Designing a minibinder against an Oligoflexus SRPBCC protein

The target is an SRPBCC domain-containing protein from Oligoflexus, and the sequence used may be just one domain of it.

Target sequence: MVMPSMFQAEVQDSLVIQASKRQVFNTLLQWSTFPEWNPYITRIDGKPEVGQDINVVFFMGMGPRMPLRCKVLTADAQKTTLSWEYKAPLPWLYTAQHSFVIQEIHPGQCQITQKEAMQGLFACRLLGFLHGILRKRFQLMHAALRKQVKRSAA

Its site is largely hydrophobic. Helices supply Trp92, Leu93, Phe122, Arg125, Leu126, Phe129 and Ile133, while nearby loops add Phe7, Met62, Pro64, Leu90 and Leu121. The binder is a helical protein of 93 residues.

Starting binder: DYYLRRAERRVRRVRRRLRRRSGAGLREHDRLVRRVRRAGDEGDDDELDRIFSEVTSEPFILDFIAKVGDIELAVDAIVAVIELIIGVQFARQ

In silico complex, binder last:
């Protein structure tokens, strides 16, 4: 069965980084450093292993930090992918998958894509309001990640 | 105040629909909206968090759907409350 598009929505952003996909992925997995540099995902507690429960703390630029209990879906060093899923207490209202995919363009140059895909009755309604906010948070995170990759290589 | 103005427009549209469909739904929605506005005016972030937790809880949502008698309208009304919470928080930044 295919869900109607009115119950599915997504937002994404990409950035080209002058570093190898391995360097970017390794920095992205250094969750202990996130409070120091990441303006959007300010903290992750847990391990980047498929099936692990993790607590991911988001900051939308205003208001409180938003901790969400998620489950790791992918953490693949060869494909340089990381993703997790959030299921609300009523999943038919809201579920979401948050993903990072890093693809090598040339040696020493890659593109990171961050995406949130959402399903459920809340998804399209909330994303219409939140789209600009979320896309800006992704953009700010990507700029900060680029700087952190450079600092880690020094 | 972009997000607050946008949230207030959504609240007005939902309120008109509730008035046509469910007096009980309208009364509950109006009560929540007044709580959000008061908390926003007072800078009471703990109350905003409590309202958010309440309206996203399973018991509340199922009860509200029953009061409204229309799943999509009930969801639209809950979303309007959530957007208003966000809107009042943005207005203070």
């Amino acid at each position: 069965m295919v869900m109607p598009s009115m119950f599915q929505a997504e937002v994404q952003d990409s950035l080209v980084i002058q570093a190898s996909k391995r360097q970017v992925f390794n920095t992205l997995l250094q969750w202990s450093t996130f409070p120091e540099w990441n303006p959007y995902i300010t903290r992750i507690d847990g391990k980047p292993e498929v099936g692990q429960d993790i607590n991911v703390v988001f900051f939308m630029g205003m208001g409180p930090r938003m901790p969400l209990r998620c489950k790791v879906l992918t953490a693949d060093a060869q494909k340089t992918t990381l993703s997790w899923e959030y299921k609300a207490p009523l999943p038919w209202l809201y579920t979401a998958q948050h993903s990072f995919v890093i693809q090598e363009i040339h040696p020493g140059q890659c593109q990171i894509t961050q995406k949130e895909a959402m399903q459920g009755l809340f998804a399209c309604r909330l994303l219409g309001f939140l789209h600009g906010i979320l896309r800006k948070r992704f953009q700010l995170m990507h700029a900060a990640l680029r700087k952190q990759v450079k600092r880690s290589a020094a | 105040d972009y997000y607050l103005r946008r949230a207030e427009r959504r609240v007005r549209r939902v309120r008109r629909r509730l008035r046509r469909r469910s007096g009980a739904g309208l009364r509950e929605h109006d009560r929540l909206v007044r709580r959000v506005r008061r908390a926003g005016d007072e800078g009471d972030d703990d109350e905003l968090d409590r309202i958010f937790s309440e309206v996203t809880s399973e018991p509340f949502i199922l009860d509200f759907i029953a009061k409204v008698g229309d799943i999509e309208l009930a969801v639209d009304a809950i979303v309007a409350v959530i957007e208003l919470i966000i809107g009042v928080q943005f207005a203070r930044q």

All structures and binding changes here are a computer model's predictions, not observations. Each trial mutates the binder and is compared with the reference, the best design so far, which is initially the starting binder.

Trial 1. What happens with leucine in place of Ile86 and methionine in place of Phe90, both in helix 5? Result: The modelled interaction gets weaker, and the reference stays. Leu86 meets the target's Phe129 as isoleucine does. Met90 keeps the ring's contact with target Ile133 but not with Met62. The binder's Ala7 also leaves Phe129. Poorer coverage of these nonpolar residues may outweigh new contacts at the target's Pro89 and Leu90.

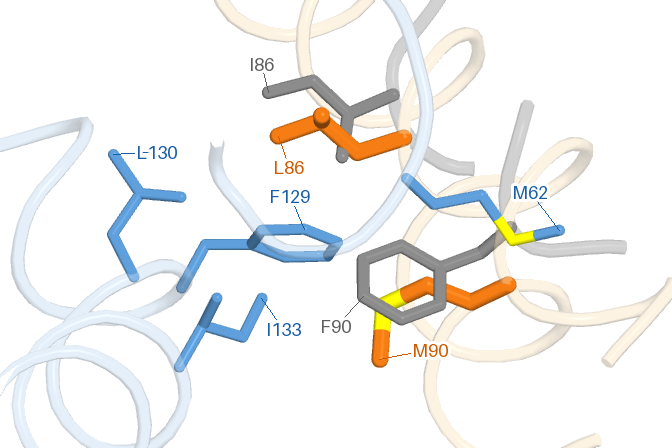
Leu86 and Met90 near target Met62, Phe129, Leu130 and Ile133, with old side chains gray, new ones orange and the target's residues blue. Only one of the repeated predictions is pictured each time, with dashes for its possible hydrogen bonds; the description keeps to bonds found in a majority of the models.

Trial 2. How does the binder fare with arginine in place of Tyr3 in helix 1 and tryptophan in place of Phe90? Result: The modelled interaction becomes much weaker, with no reliable bound arrangement, so both are dropped. In the reference, Tyr3 lies against target Phe129 and Ile133, and Phe90 against Met62 and Ile133. A charge or a bulkier ring might disturb this nonpolar patch, but there are no trustworthy new contacts to check.

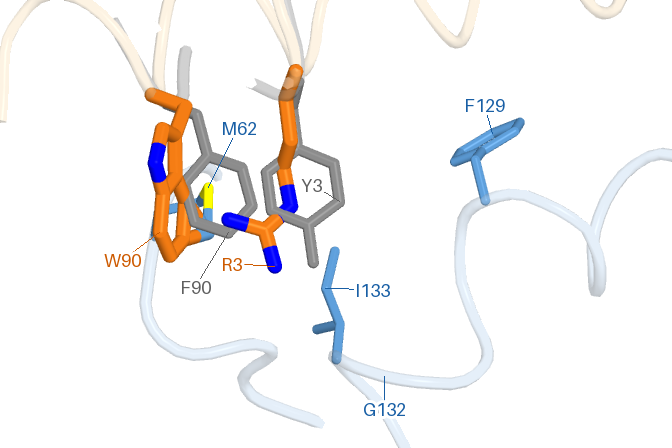
Arginine at 3 and tryptophan at 90, with target Met62, Phe129, Gly132 and Ile133.

Trial 3. What comes of leucine in place of Glu58 in helix 4 and tyrosine in place of Phe90? Result: This pair weakens the modelled interaction and is not kept. Leu58 touches target Leu90, as glutamate does, and Tyr90 retains Met62 and Ile133. The binder's Ile61 slips off Leu90, but the contacts otherwise explain little.

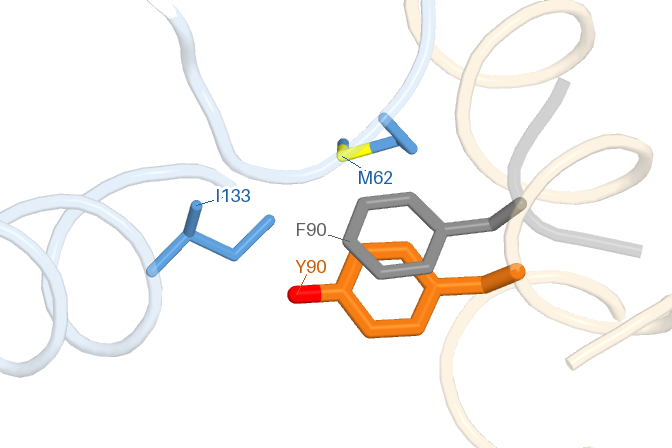
Tyrosine in place of Phe90, beside target Met62 and Ile133.

Trial 4. What about glutamate in place of Asp76 and asparagine in place of Glu83, both in helix 5? Result: The modelled interaction is far weaker, the binder's placement is uncertain, and the reference stands. Asp76 normally forms a salt bridge with target Arg125, while Glu83 rests on Phe129. A longer acid could misalign the bridge, and a short polar amide may cover the ring poorly, though both ideas are conjecture.

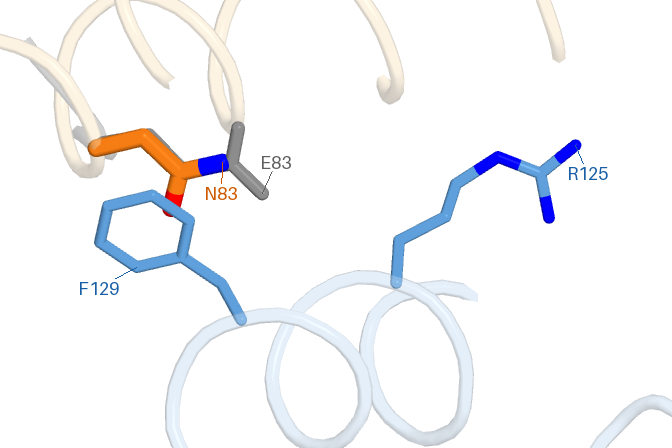
Asparagine in place of Glu83, with target Arg125 and Phe129.

Trial 5. What is the effect of phenylalanine in place of Leu62 in helix 4 and arginine in place of Glu83? Result: A large weakening of the modelled interaction follows, without a dependable docking position, and neither is kept. The binder's Leu62 has no consistent target contact in the reference, so a ring there might upset the binder's own packing. Arginine at 83 would bring positive charge near target Arg125. Either could be responsible.

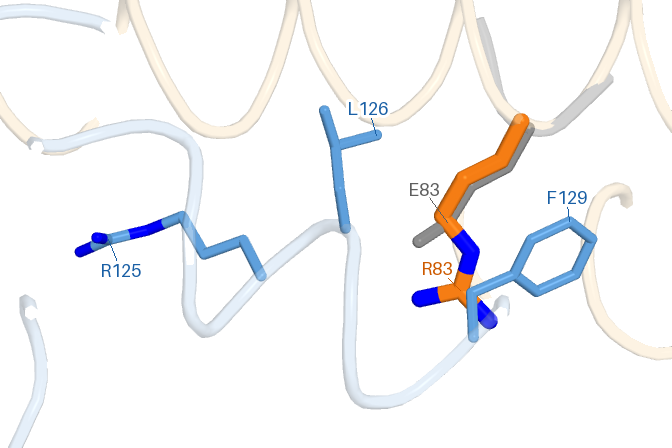
Arginine in place of Glu83, with target Arg125, Leu126 and Phe129.

Trial 6. What do valine in place of Glu58 and valine in place of Glu83 do? Result: The modelled interaction gets stronger, and this design becomes the reference. Val58 touches target Pro89 as well as Leu90, and Val83 stays on Phe129. The binder's Leu62 takes over from Ile61 at Leu90, and its Arg10 gains a hydrogen bond to the backbone of target Arg125. Small nonpolar groups plausibly suit these surfaces better than acids, which are costly to strip of water. Neither valine can be credited alone, and the leucine in trial 3 cautions that nonpolar character at 58 is no guarantee.

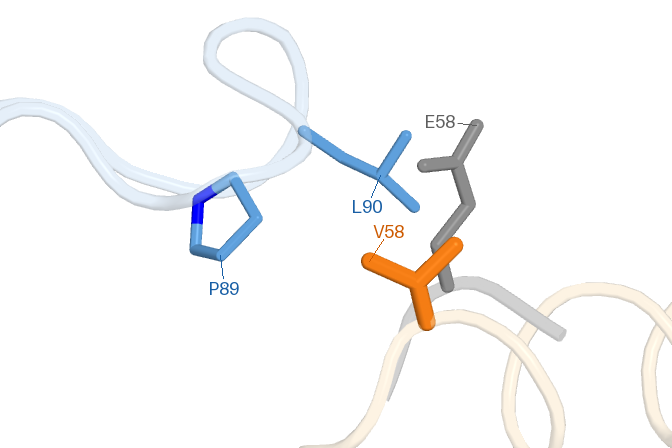
Valine in place of Glu58, beside target Pro89 and Leu90.

Trial 7. What follows from asparagine in place of Phe52 in helix 3 and valine in place of Ile61 in helix 4? Result: The modelled interaction weakens sharply, so the trial 6 design remains the reference. Phe52 touches target Met66, whereas asparagine finds no lasting partner. The shorter Val61 keeps target Leu93 but trades Phe122 for Leu90, which the binder's Leu62 leaves. Both mutations remove hydrophobic bulk, which may loosen the interface or the binder's core.

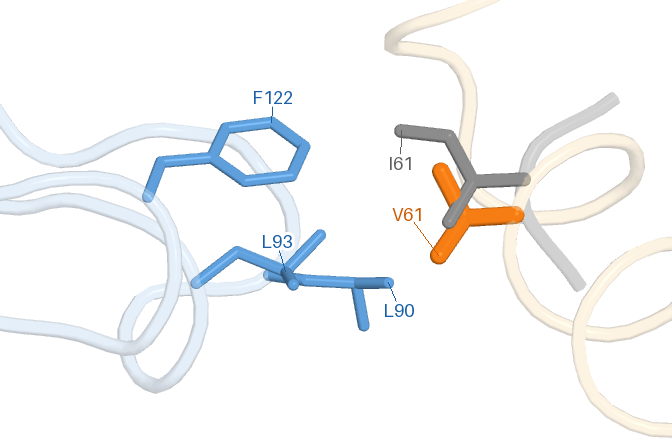
Valine in place of Ile61, with target Leu90, Leu93 and Phe122.

Trial 8. How do phenylalanine in place of Tyr3 and aspartate in place of Glu72 in helix 5 perform? Result: They make the modelled interaction much weaker and are discarded. Phe3 keeps target Phe129 and Ile133 and adds Met62, and Asp72 still forms a salt bridge with Arg125. Elsewhere, the binder's Phe90 moves from Ile133 toward Met60 and Pro64, its Ile86 leaves Phe129, and its Leu62 leaves Leu90. These conservative changes seem to shift the binder into a poorer fit.

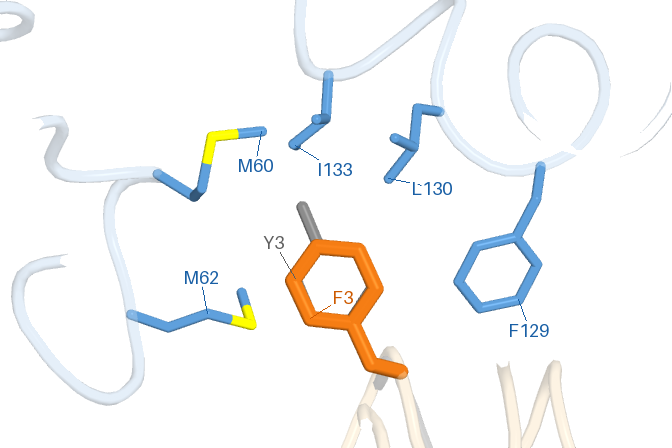
Phenylalanine in place of Tyr3 near target Met62, Phe129 and Ile133, with the old binder overlaid on the new pose.

Trial 9. What happens with methionine in place of Arg6 and glutamine in place of Arg10, both in helix 1? Result: The modelled interaction gets far weaker, and both arginines stay. Arg6 hydrogen-bonds to the backbone of target Gly128, and Arg10 to that of Arg125. Met6 retains only the nonpolar contact with Phe129, while Gln10 has no regular partner. The binder's Ala7 and Asp76 also lose packing against Phe129 and Arg125, respectively. Long hydrogen-bond donors probably help anchor helix 1.

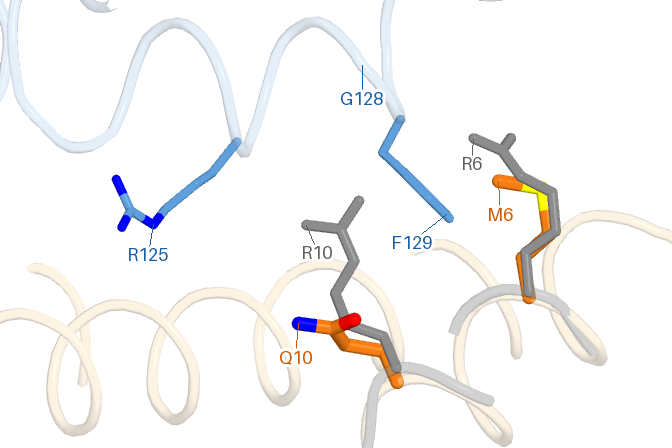
Methionine at 6 and glutamine at 10, with target Arg125, Gly128 and Phe129.

Trial 10. What about histidine in place of Glu72 and lysine in place of Phe90? Result: The modelled interaction strengthens, making this the new reference, with both valines retained. His72 replaces the salt bridge to target Arg125 with a hydrogen bond and also reaches Phe7. The neighboring binder residue Ile71 gains target Trp92 and Leu121. Lys90 stays against Met62 but gives up Ile133. Histidine's ability to both pack and hydrogen-bond may suit this mixed surface, although its share of the gain cannot be separated from lysine's.

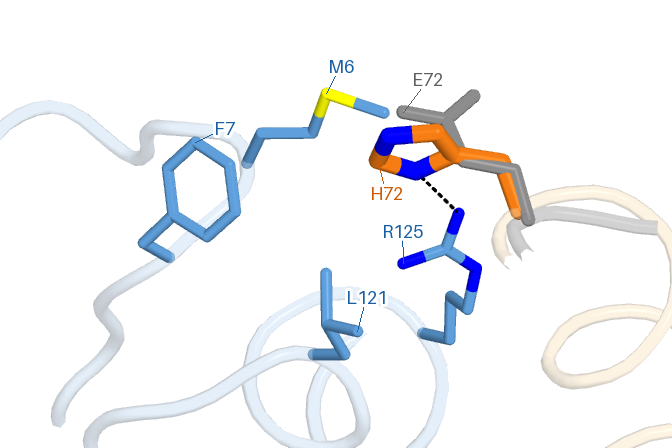
Histidine in place of Glu72, with target Met6, Phe7, Leu121 and Arg125.

Trial 11. How does the binder respond to leucine in place of Val79 in helix 5 and histidine in place of Lys90? Result: The modelled interaction is greatly weakened, and neither mutation carries forward. Leu79 adds target Leu126 to valine's partners, Phe122 and Arg125, and His90 keeps Met62. However, the binder's Val75 and Asp76 lose packing against Arg125, and its Ile71 leaves Trp92. The larger leucine may wedge helix 5 away from the target.

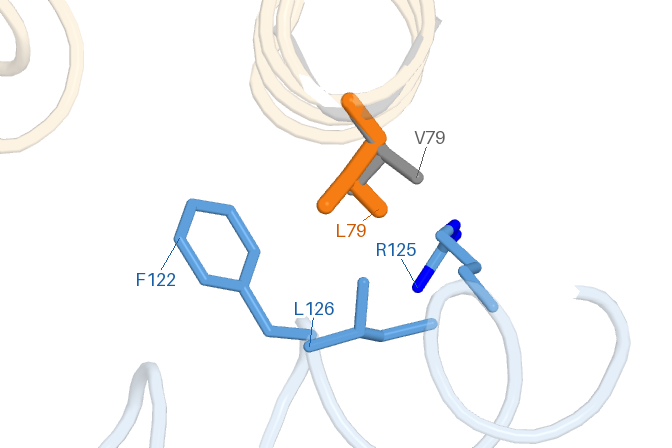
Leucine in place of Val79, with target Phe122, Arg125 and Leu126.

Trial 12. What comes of tyrosine in place of Arg6 and phenylalanine in place of His72? Result: The modelled interaction gets weaker, leaving the reference unchanged. Tyr6 touches target Phe129 but lacks arginine's hydrogen bonds to the Gly128 and Phe129 backbone. Phe72 contacts Phe7 and Leu121 but cannot hydrogen-bond to Arg125. The binder's Ile71 and Ala7 also lose their target contacts. The aromatic rings apparently do not make up for the polar links.

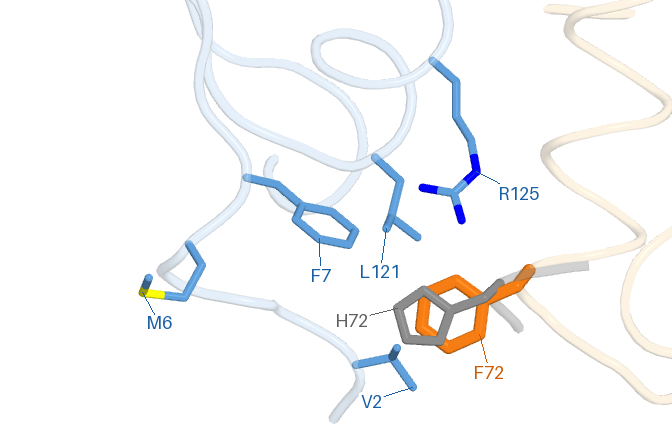
Phenylalanine in place of His72, with target Phe7, Leu121 and Arg125.

Trial 13. What do glutamate in place of Val83 and tyrosine in place of Lys90 do? Result: They weaken the modelled interaction and are set aside. Tyr90 keeps target Met62, adds Ile133 and hydrogen-bonds to the Met60 backbone, while Glu83 still touches Phe129. Yet the binder's Arg6 and Arg10 lose their bonds to the backbone of Phe129 and Arg125, respectively. Arg10's bond appeared when Val83 came in, hinting that an acid at 83 interferes with it.

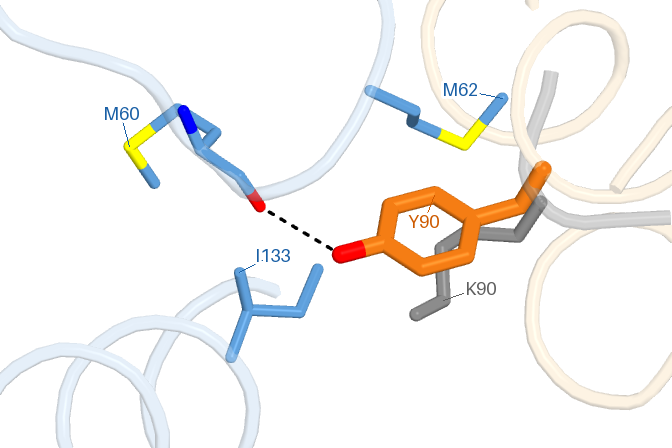
Tyrosine in place of Lys90, with target Met60, Met62 and Ile133.

Trial 14. What is the effect of glutamine in place of Tyr3 and valine in place of Ile78 in helix 5? Result: The modelled interaction becomes far weaker, so the reference holds. Gln3 keeps target Ile133 but loses Phe129. Val78 still meets target Phe122, with one carbon fewer than isoleucine. Thinner coverage of these aromatic rings is a likely cause.

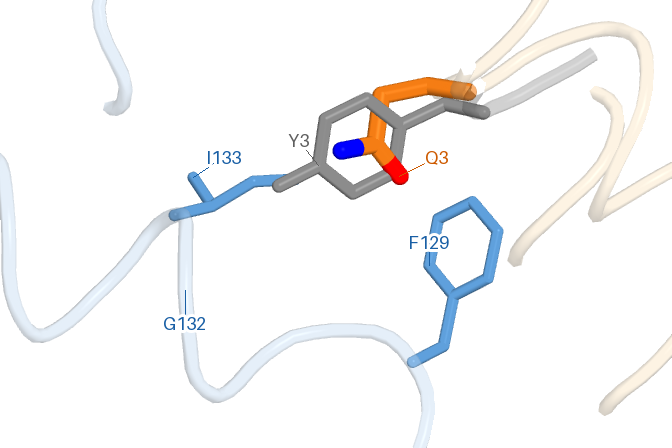
Glutamine in place of Tyr3, with target Phe129, Gly132 and Ile133.

Trial 15. What happens with alanine in place of Phe52 and phenylalanine in place of Val83? Result: The modelled interaction is much weaker, with no credible bound structure, and both are rejected. Phe52 only grazes target Met66 in the reference, so its ring may matter more for supporting the binder's fold. At 83, a large ring might crowd target Phe129 where valine fits. Both explanations are tentative.

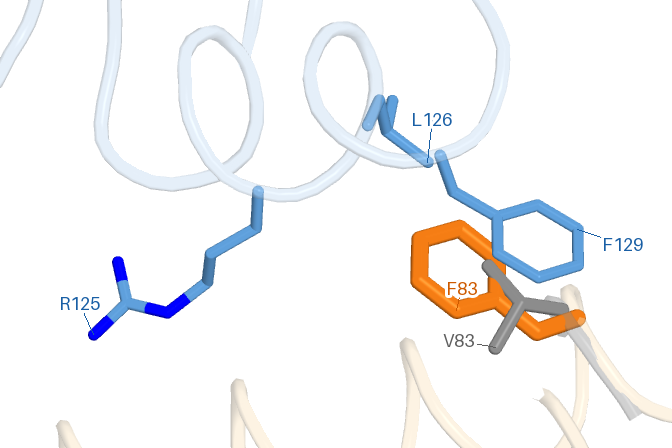
Phenylalanine in place of Val83, with target Arg125, Leu126 and Phe129.

The best design overall comes from trial 10 and differs from the start by Val58, His72, Val83 and Lys90. Its modelled interaction is far stronger than the starting binder's, and its interface is predicted with confidence.

Final binder: DYYLRRAERRVRRVRRRLRRRSGAGLREHDRLVRRVRRAGDEGDDDELDRIFSEVTSVPFILDFIAKVGDIHLAVDAIVAVIVLIIGVQKARQ

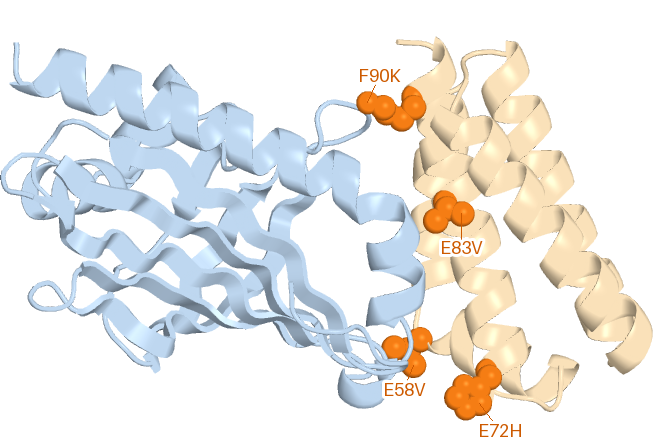
The final complex, with the target pale blue, the binder pale orange and side chains that differ from the start as orange spheres.

What does this target want from a binder? Because the mutations come in pairs, preferences at single positions are inferences. The predictions favor close nonpolar coverage of target Phe129 by the binder's Tyr3, Ala7, Val83 and Ile86, with Arg6 and Arg10 hydrogen-bonding to the nearby target backbone. Along helix 5, they favor Val75, Ile78 and Val79 against target Phe122, and Ile71 against Trp92 and Leu121. Target Arg125 takes polar partners: a salt bridge from Asp76 and a hydrogen bond from His72, whose ring also meets Phe7. In helix 4, the aliphatic Val58, Ile61 and Leu62 cover target Leu90 and Leu93. The binder's Lys90 lies along target Met62, where an aromatic ring appears unnecessary.

The predictions discourage replacing the binder's Tyr3, Phe52 or the arginines at 6 and 10, shortening Ile61 or Ile78, enlarging Val79, and putting a polar, charged or bulky side chain at 83. A new local contact is not enough, as several designs gain one while losing others and are predicted to bind more weakly.